Biochemist: What surface does the binder cover on this target, a PTS sugar transporter subunit IIA?

Structural biologist: It lies across a patch of helices, loops and strands, where nonpolar side chains sit among polar and charged ones. The structures are computed rather than measured, and every gain, loss or lack of change is likewise a computational estimate.

Biochemist: Here are the sequences.

Target: MLKEALSQDLVTVGLSVRNKQEVIDALLDMLCSTGKVKDRRQALQDILANEQRMSTGLEQGIAIPHAKTDAVDEMIACVAVSDRKIDFESIDHKPAHIFIMTLSPKGQTGPHMKFLAEVSRLLKDKKAREKVVAARDSAELFELLTG

Starting minibinder: MRRLTRAERREYYRRLGELMREASEFAIEHDDGPASGAAINILVGAFRLVLGPEPDLEAARELRREFRELRRRAQ

A model of the two together, with the target as the first chain:
């Protein structure tokens, strides 16, 4: 279940962003609000480096920017739905609007993989994706993700 | 270009699910080494193919080949 990694403060709807850079910044700021990101600059650099190795804009409007980074001591994650579709340079050349960001330290990969596996299981279902996009506030989205 | 039968489509998605599970288990087993990052990218790649509108057999075979290489080098 995703409830071990998420809290309502790490889930948001109506994210007001205009482009890929603003998405990444907003998601990282959500994670920084936990106090668990020791070095925002390092975390950002690691996210951007991984994005250059492989685009994390997938399919069906989903993007999963992620990185292994010394900037955190444990896996942390956040989820956001934007108020508009964003060009995330996705592999299918279509815009994204469901964003999941994860950061994990070297040597603590298990929680990261478990989180991604659970997200994948949830979001492969079209009805689940439609409910996620239609969520009206953070509380509803949190319940859809953790219920 | 031949359309896949219903059984072939089911097998395609079953194999992708297996790849995601195998990549996850591999990443956990190699948690203290550099191969875990590559396994994360394999899992994400498989998830992308699951989300795709139609099966992409060539991409799936390539991703499986990449995972086999990753496993081989980590031995």
């Amino acid at each position: 279940m995703l409830k071990e990694a998420l809290s309502q403060d790490l889930v948001t709807v109506g994210l007001s962003v205009r482009n890929k850079q603003e998405v990444i910044d907003a998601l990282l700021d959500m994670l920084c609000s936990t106090g668990k990101v020791k070095d925002r600059r390092q975390a950002l650099q690691d996210i951007l480096a991984n994005e250059q190795r492989m685009s994390t804009g997938l399919e069906q409007g989903i993007a999963i920017p992620h990185a292994k980074t010394d900037a955190v001591d444990e896996m942390i994650a956040c989820v956001a739905v934007s108020d508009r579709k964003i060009d995330f340079e996705s592999i299918d050349h279509k815009p994204a609007h469901i964003f999941i960001m994860t950061l994990s330290p070297k040597g603590q990969t298990g929680p990261h993989m478990k989180f991604l596996a659970e997200v994948s299981r949830l979001l492969k279902d079209k009805k689940a994706r439609e409910k996620v996009v239609a969520a009206r506030d953070s509380a509803e989205l949190f319940e859809l993700l953790t219920g | 270009m031949r359309r896949l039968t219903r059984a072939e489509r089911r097998e395609y998605y079953r194999r992708l699910g297996e790849l995601m599970r195998e990549a996850s288990e591999f990443a956990i087993e190699h948690d203290d080494g550099p191969a875990s990052g590559a396994a994360i990218n394999i899992l994400v790649g498989a998830f992308r193919l699951v989300l795709g509108p139609e099966p992409d057999l060539e991409a799936a075979r390539e991703l499986r080949r990449e995972f086999r290489e990753l496993r081989r080098r980590a031995q």

The first trial makes the binder replacements R48L and L51Q. What happens?

Structural biologist: The pair is predicted to be damaging. In the binder's second helix, Arg48 forms a salt bridge with target Glu59, while Leu51 rests against target Leu58, Glu59, Gln60 and Ile62. The variant cannot be placed reliably, perhaps because it loses both a charge pair and a nonpolar contact.

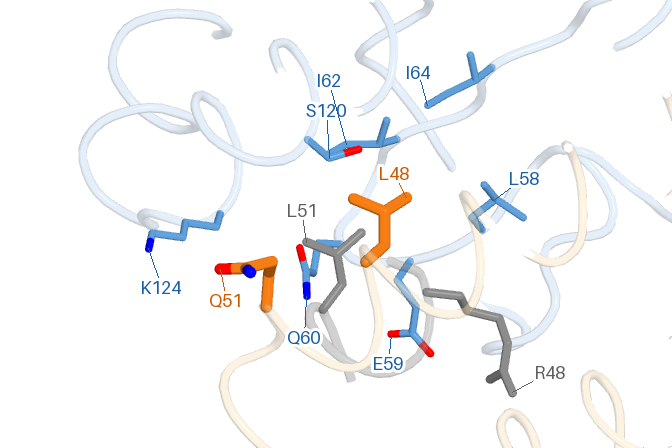
R48L and L51Q near target Leu58, Glu59 and Ile62, with old side chains gray, new ones orange and target residues blue. These views use one predicted model apiece and draw its polar contacts as dashes; the text counts only contacts that most of the models share.

Biochemist: What about F47Y with L51H?

Structural biologist: These are computed to be unfavorable, leaving the binding mode uncertain. Binder Phe47, also in the second helix, lies against target Leu58, Ile64, Ser120, Leu123 and Lys124. Both replacements bring polar groups to a largely nonpolar patch, and either could be responsible.

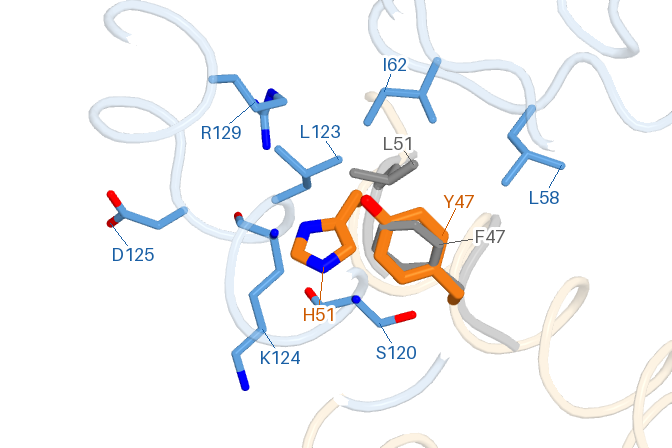
F47Y and L51H laid onto the earlier design's pose, near target Leu58, Ile62 and Leu123.

Biochemist: And G52A with P53D?

Structural biologist: That combination is predicted to be advantageous. Both original residues, in the loop after the binder's second helix, only graze target Glu59. Now Ala52 settles against it, and Asp53 hydrogen bonds to target Gln60, which proline's side chain cannot do. Elsewhere, binder Ile28 gains contact with target Met113 and binder Leu43 loses it. The credit cannot be divided, and both replacements enter the best design so far.

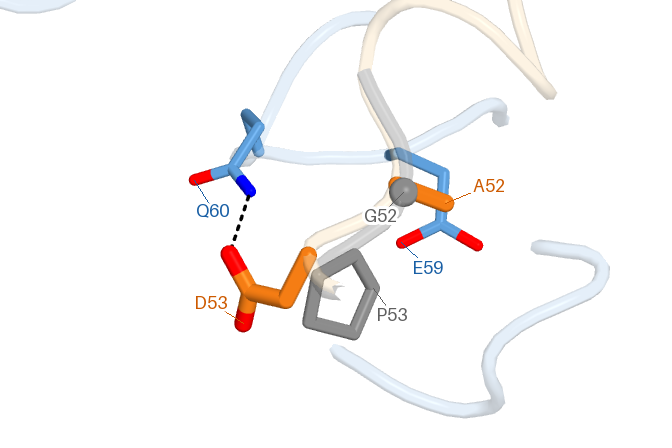
G52A and P53D beside target Glu59 and Gln60.

Biochemist: How does S36Y fare on that background?

Structural biologist: It is computed to be strongly unfavorable. Ser36, in the binder's second helix, lightly touches target Lys68 and Thr109. No dependable arrangement emerges with tyrosine, whose ring may be too large for the space.

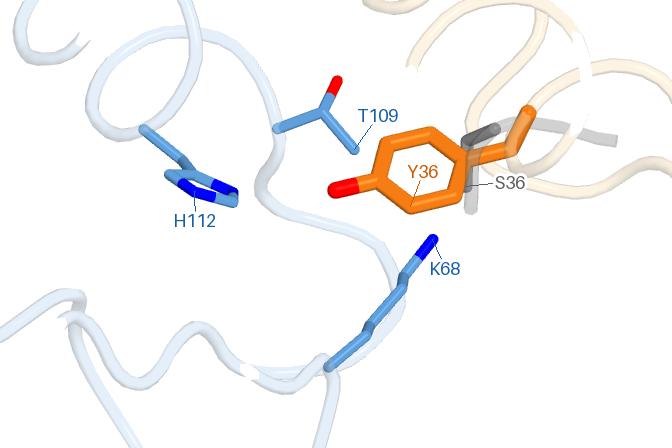
S36Y near target Lys68, Thr109 and His112.

Biochemist: What comes of D31R with L51Q?

Structural biologist: Together they are predicted to be severely damaging, with no trustworthy complex. Asp31, in a binder loop, lies against target Gly107 and Thr109 and makes a backbone hydrogen bond with that glycine. Arginine reverses its charge and adds length, but Leu51's nonpolar side chain goes too, so the cause is unresolved.

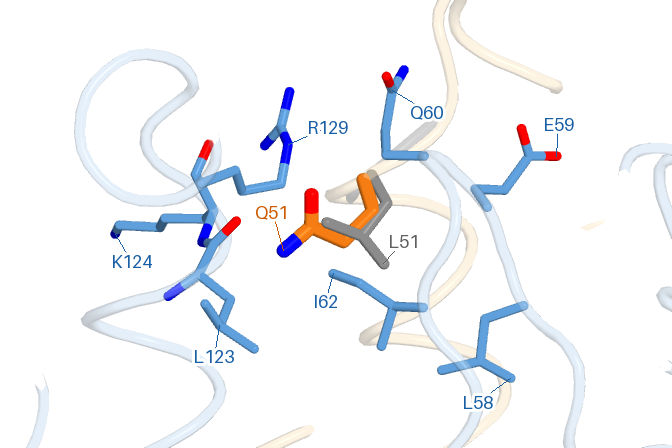
L51Q laid onto the earlier design's pose, near target Leu58, Gln60 and Ile62.

Biochemist: And A27S with D31N?

Structural biologist: The pair is computed to be highly unfavorable, and its placement is unclear. Ala27, in the binder's first helix, touches target Met113. Serine adds polarity there, while asparagine keeps Asp31's shape without its charge. Either small change might matter.

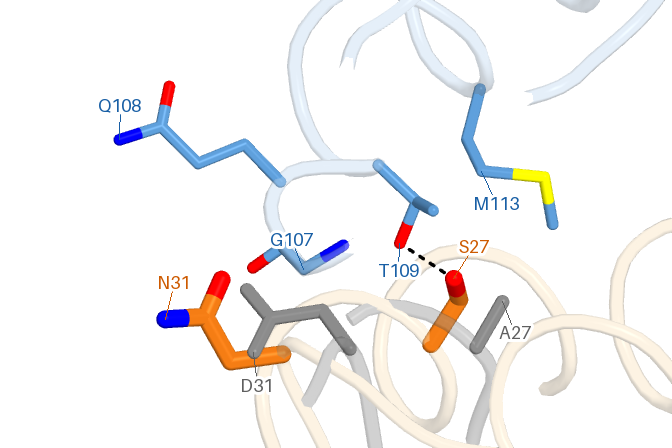
D31N and A27S near target Gly107, Thr109 and Met113.

Biochemist: The next trial combines I40K and V50S.

Structural biologist: They are predicted to be damaging. In the binder's second helix, Ile40 contacts target Lys68, His112 and Met113, whereas Val50 just brushes target Lys124. A new positive charge beside target Lys68 is a plausible problem, though the model is too uncertain to show it and V50S may contribute.

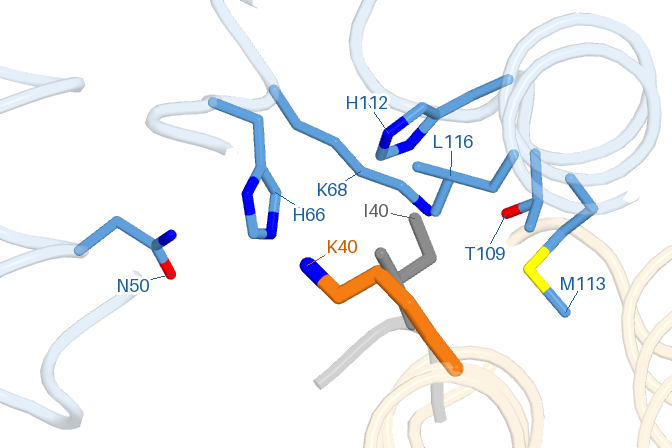
I40K near target Lys68, His112 and Met113.

Biochemist: What does I40V do alone?

Structural biologist: It is predicted to be tolerated, with essentially no change. The shorter valine keeps target His112 and Met113 but loses Lys68. Binder Leu43 also takes over from Ile28 in touching target Met113. Staying branched and nonpolar seems sufficient, but the best design so far keeps Ile40.

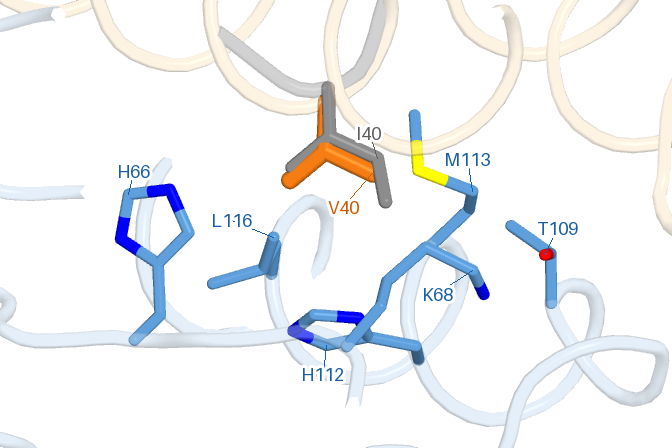
I40V near target Lys68, His112 and Met113.

Biochemist: And D31M?

Structural biologist: Methionine is computed to be very unfavorable, and the binder has no well-defined position. Since this replacement stands alone, it shows that the site is sensitive. The target loop around Gly107 and Thr109 probably suits a short hydrogen bond acceptor better than a long nonpolar chain.

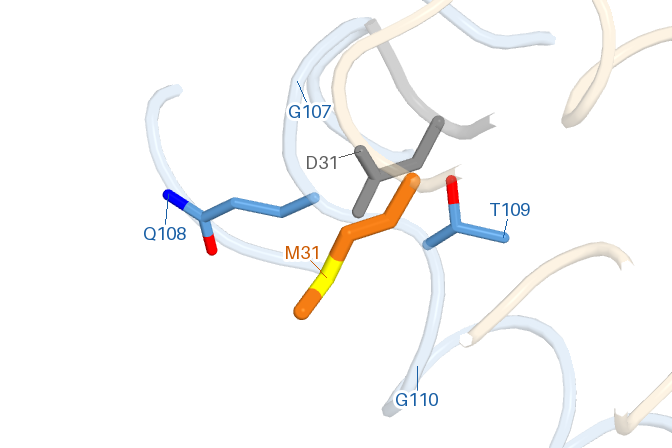
D31M beside target Gly107, Gln108 and Thr109.

Biochemist: How about F47W with A52S?

Structural biologist: This pair is predicted to be damaging. Binder Trp47 keeps phenylalanine's contacts with target Leu58, Ile64 and Ser120 and adds Val119, while binder Ser52 still touches target Glu59. Binder Val44 trades target Leu58 for Ile64. The larger ring may disturb the fit, but the contacts do not clearly explain the decline.

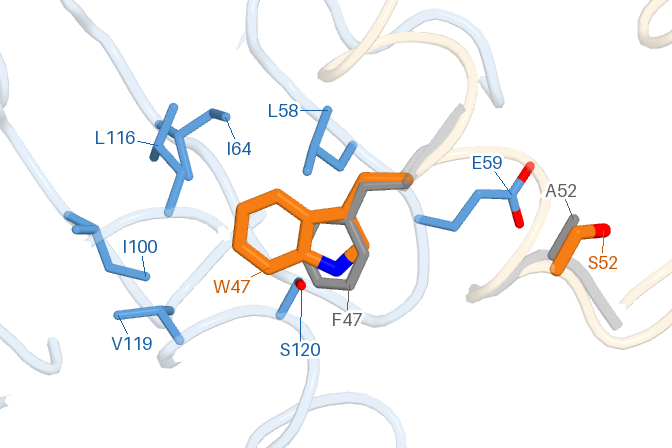
F47W and A52S near target Leu58, Glu59, Ile64 and Val119.

Biochemist: What is the outcome for R48Y?

Structural biologist: It is computed to be strongly unfavorable, without a reliable docking arrangement. Binder Arg48 runs along target Leu58 and Ile91 and pairs with Glu59. Neither tyrosine nor the earlier leucine can make that salt bridge, which suggests the positive charge matters.

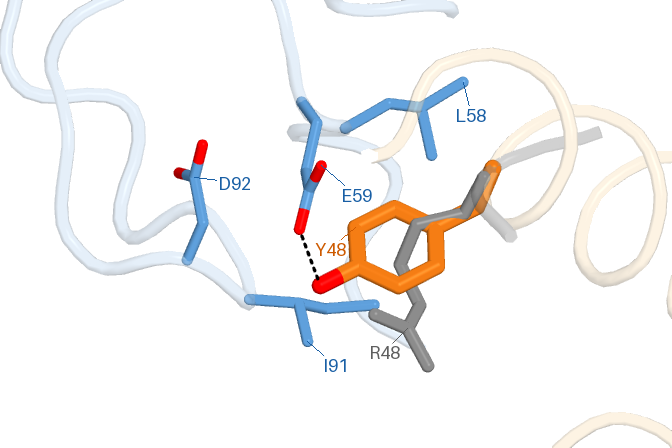
R48Y near target Leu58, Glu59 and Ile91.

Biochemist: And A52N?

Structural biologist: Asparagine is predicted to be damaging. Like alanine, it touches target Glu59, but neighboring binder Asp53 loses its hydrogen bond to target Gln60. The larger side chain may shift the binder loop.

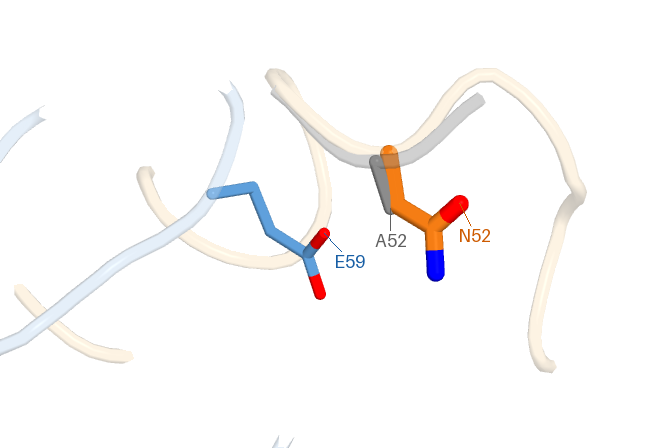
A52N beside target Glu59.

Biochemist: What follows from V50I with L51K?

Structural biologist: The combination is computed to be highly unfavorable and yields no convincing complex. Isoleucine enlarges binder Val50, which has only a glancing contact with target Lys124. Lysine puts a charge where binder Leu51 meets target Leu58 and Ile62, making it the likelier culprit on chemical grounds.

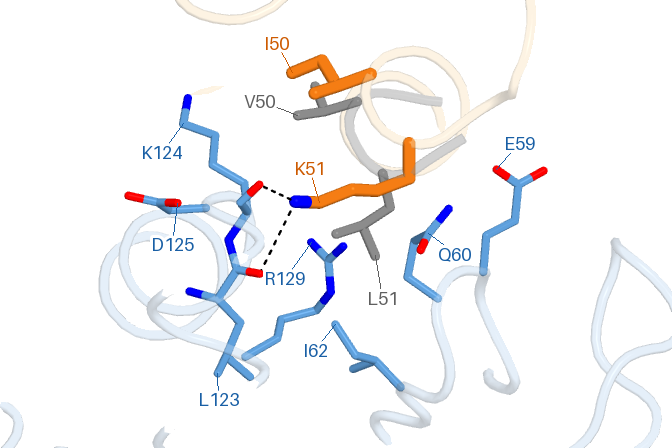
L51K and V50I near target Gln60, Ile62 and Lys124.

Biochemist: And A27P with A52V?

Structural biologist: These are predicted to be severely damaging, leaving the binder's position unresolved. Proline could distort the binder's first helix where Ala27 meets target Met113, and branched valine could crowd the binder loop beside target Glu59. Their effects cannot be separated.

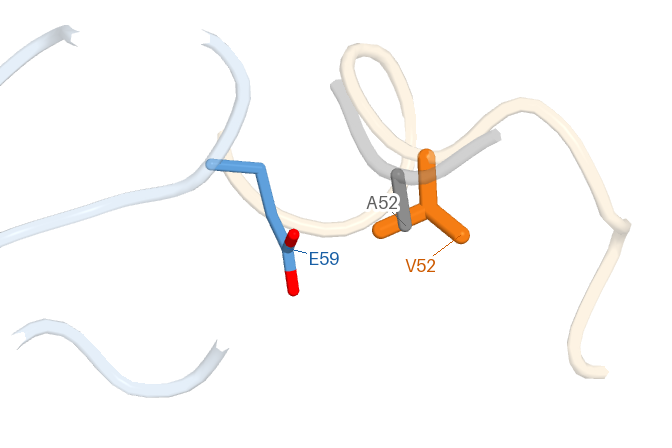
A52V beside target Glu59.

Biochemist: What does F47S do?

Structural biologist: Serine is computed to be very unfavorable, with no credible placement. It removes the binder's ring from target Leu58, Ile64 and Ser120, probably leaving that patch poorly filled. Given the tyrosine and tryptophan trials as well, phenylalanine seems to offer a suitable size without polarity.

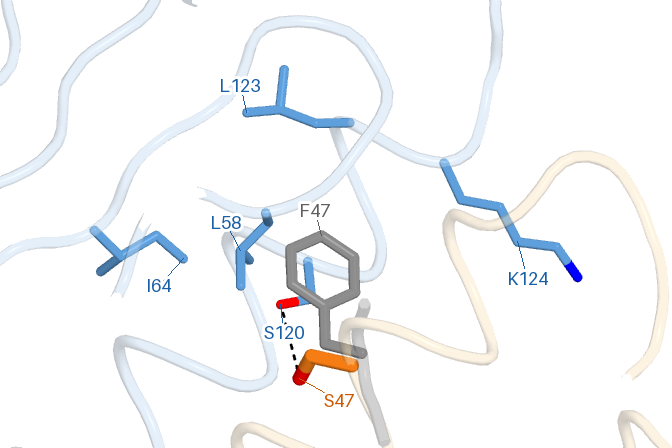
F47S near target Leu58, Ile64 and Ser120.

Biochemist: How do G45A and V50I fare together?

Structural biologist: They are predicted to be advantageous, and both join the best design so far. Binder Gly45 has no consistent target contact, whereas Ala45 grazes target Met54. Binder Ile50, like valine, only brushes target Lys124. Binder Phe47 gains target Leu123, while binder Arg48 rests less on target Glu59. These modest shifts explain little, although alanine may steady the second helix. The result also strengthens the suspicion of L51K earlier.

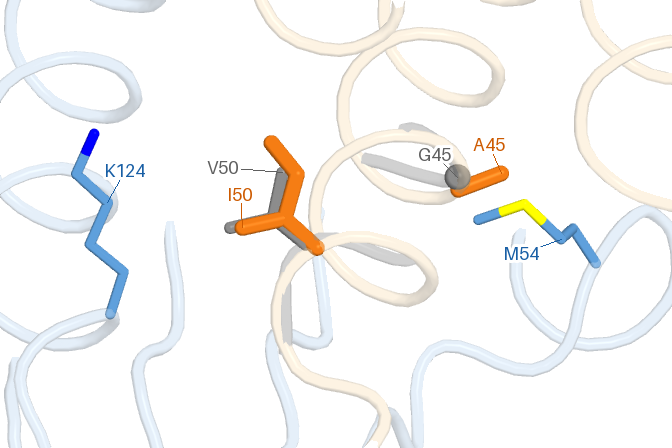
V50I and G45A near target Lys124 and Met54.

Biochemist: What about S24Y with D31N?

Structural biologist: That pair is computed to be strongly unfavorable, and the complex cannot be modelled with confidence. Ser24, in the binder's first helix, touches target Met113, where tyrosine may be too bulky. In the best design so far, binder Asp31 forms a salt bridge with target Lys68 and hydrogen bonds to the Gly107 to Thr109 loop. Asparagine cannot keep the salt bridge, though it is not isolated here.

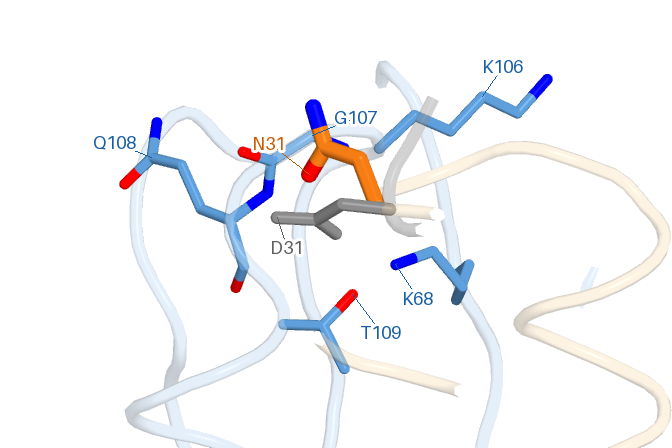
D31N laid onto the earlier design's pose, near target Lys68, Gly107 and Thr109.

Biochemist: And L43F?

Structural biologist: Phenylalanine is predicted to be highly advantageous and is kept. Leu43, in the binder's second helix, contacts target Leu116, whereas Phe43 spans Met113, Leu116 and Ala117. The broader ring probably covers this nonpolar face of the target helix more fully. Binder Ala27 also regains target Met113, although binder Asp31 loses its backbone-to-backbone bond with target Gly107 and binder Arg48 loses target Ile91.

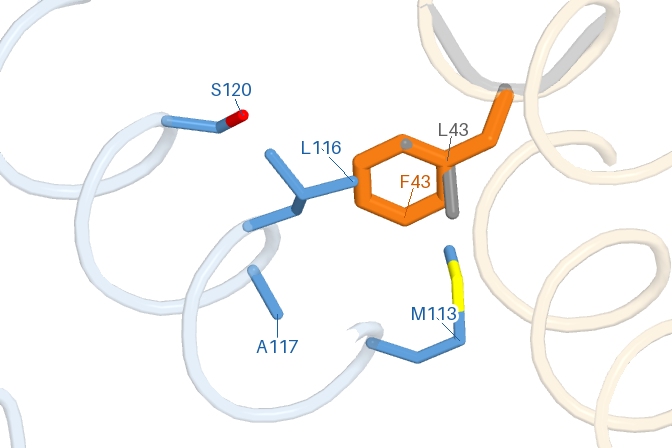
L43F near target Met113, Leu116 and Ala117.

Biochemist: Which design is best overall?

Structural biologist: The one carrying L43F, G45A, V50I, G52A and P53D. It is computed to be far more favorable than the start, with a confidently predicted interface.

Its sequence is: MRRLTRAERREYYRRLGELMREASEFAIEHDDGPASGAAINIFVAAFRLILADEPDLEAARELRREFRELRRRAQ

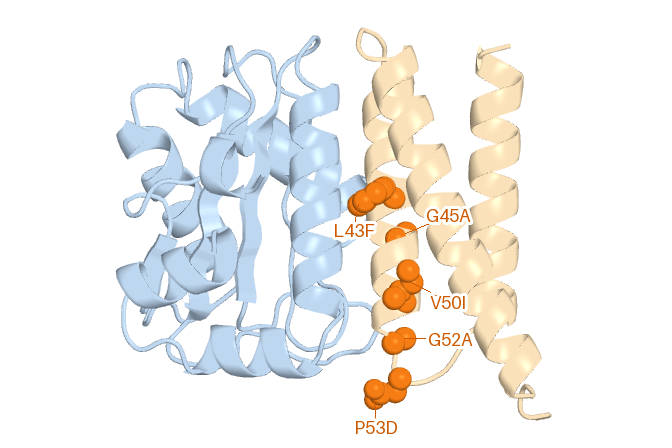
The whole final complex, with the target pale blue, the binder pale orange and side chains that differ from the start as orange spheres.

Biochemist: So what does this target want from a binder?

Structural biologist: The predictions favor a nonpolar core supplied by the binder's second helix: Phe43 against target Met113, Leu116 and Ala117, Phe47 against target Leu58, Ile64 and Leu123, and Leu51 against target Leu58 and Ile62. Binder Val44 adds to that core, position 40 accepts isoleucine or valine, and binder Ser24, Ala27 and Ile28 flank target Met113.

Around the core, they favor binder Asp31 paired with target Lys68, binder Arg48 paired with target Glu59, and a small side chain at binder position 36. Binder Ala52 and Asp53, beside target Glu59 and Gln60, help as a pair, as do binder Ala45 and Ile50.

They argue against replacing binder Asp31 or Arg48, shrinking Phe47, or putting tyrosine at 36 or asparagine at 52. Polar or charged side chains at binder positions 40 and 51 also look best avoided, though that evidence comes only from combined replacements.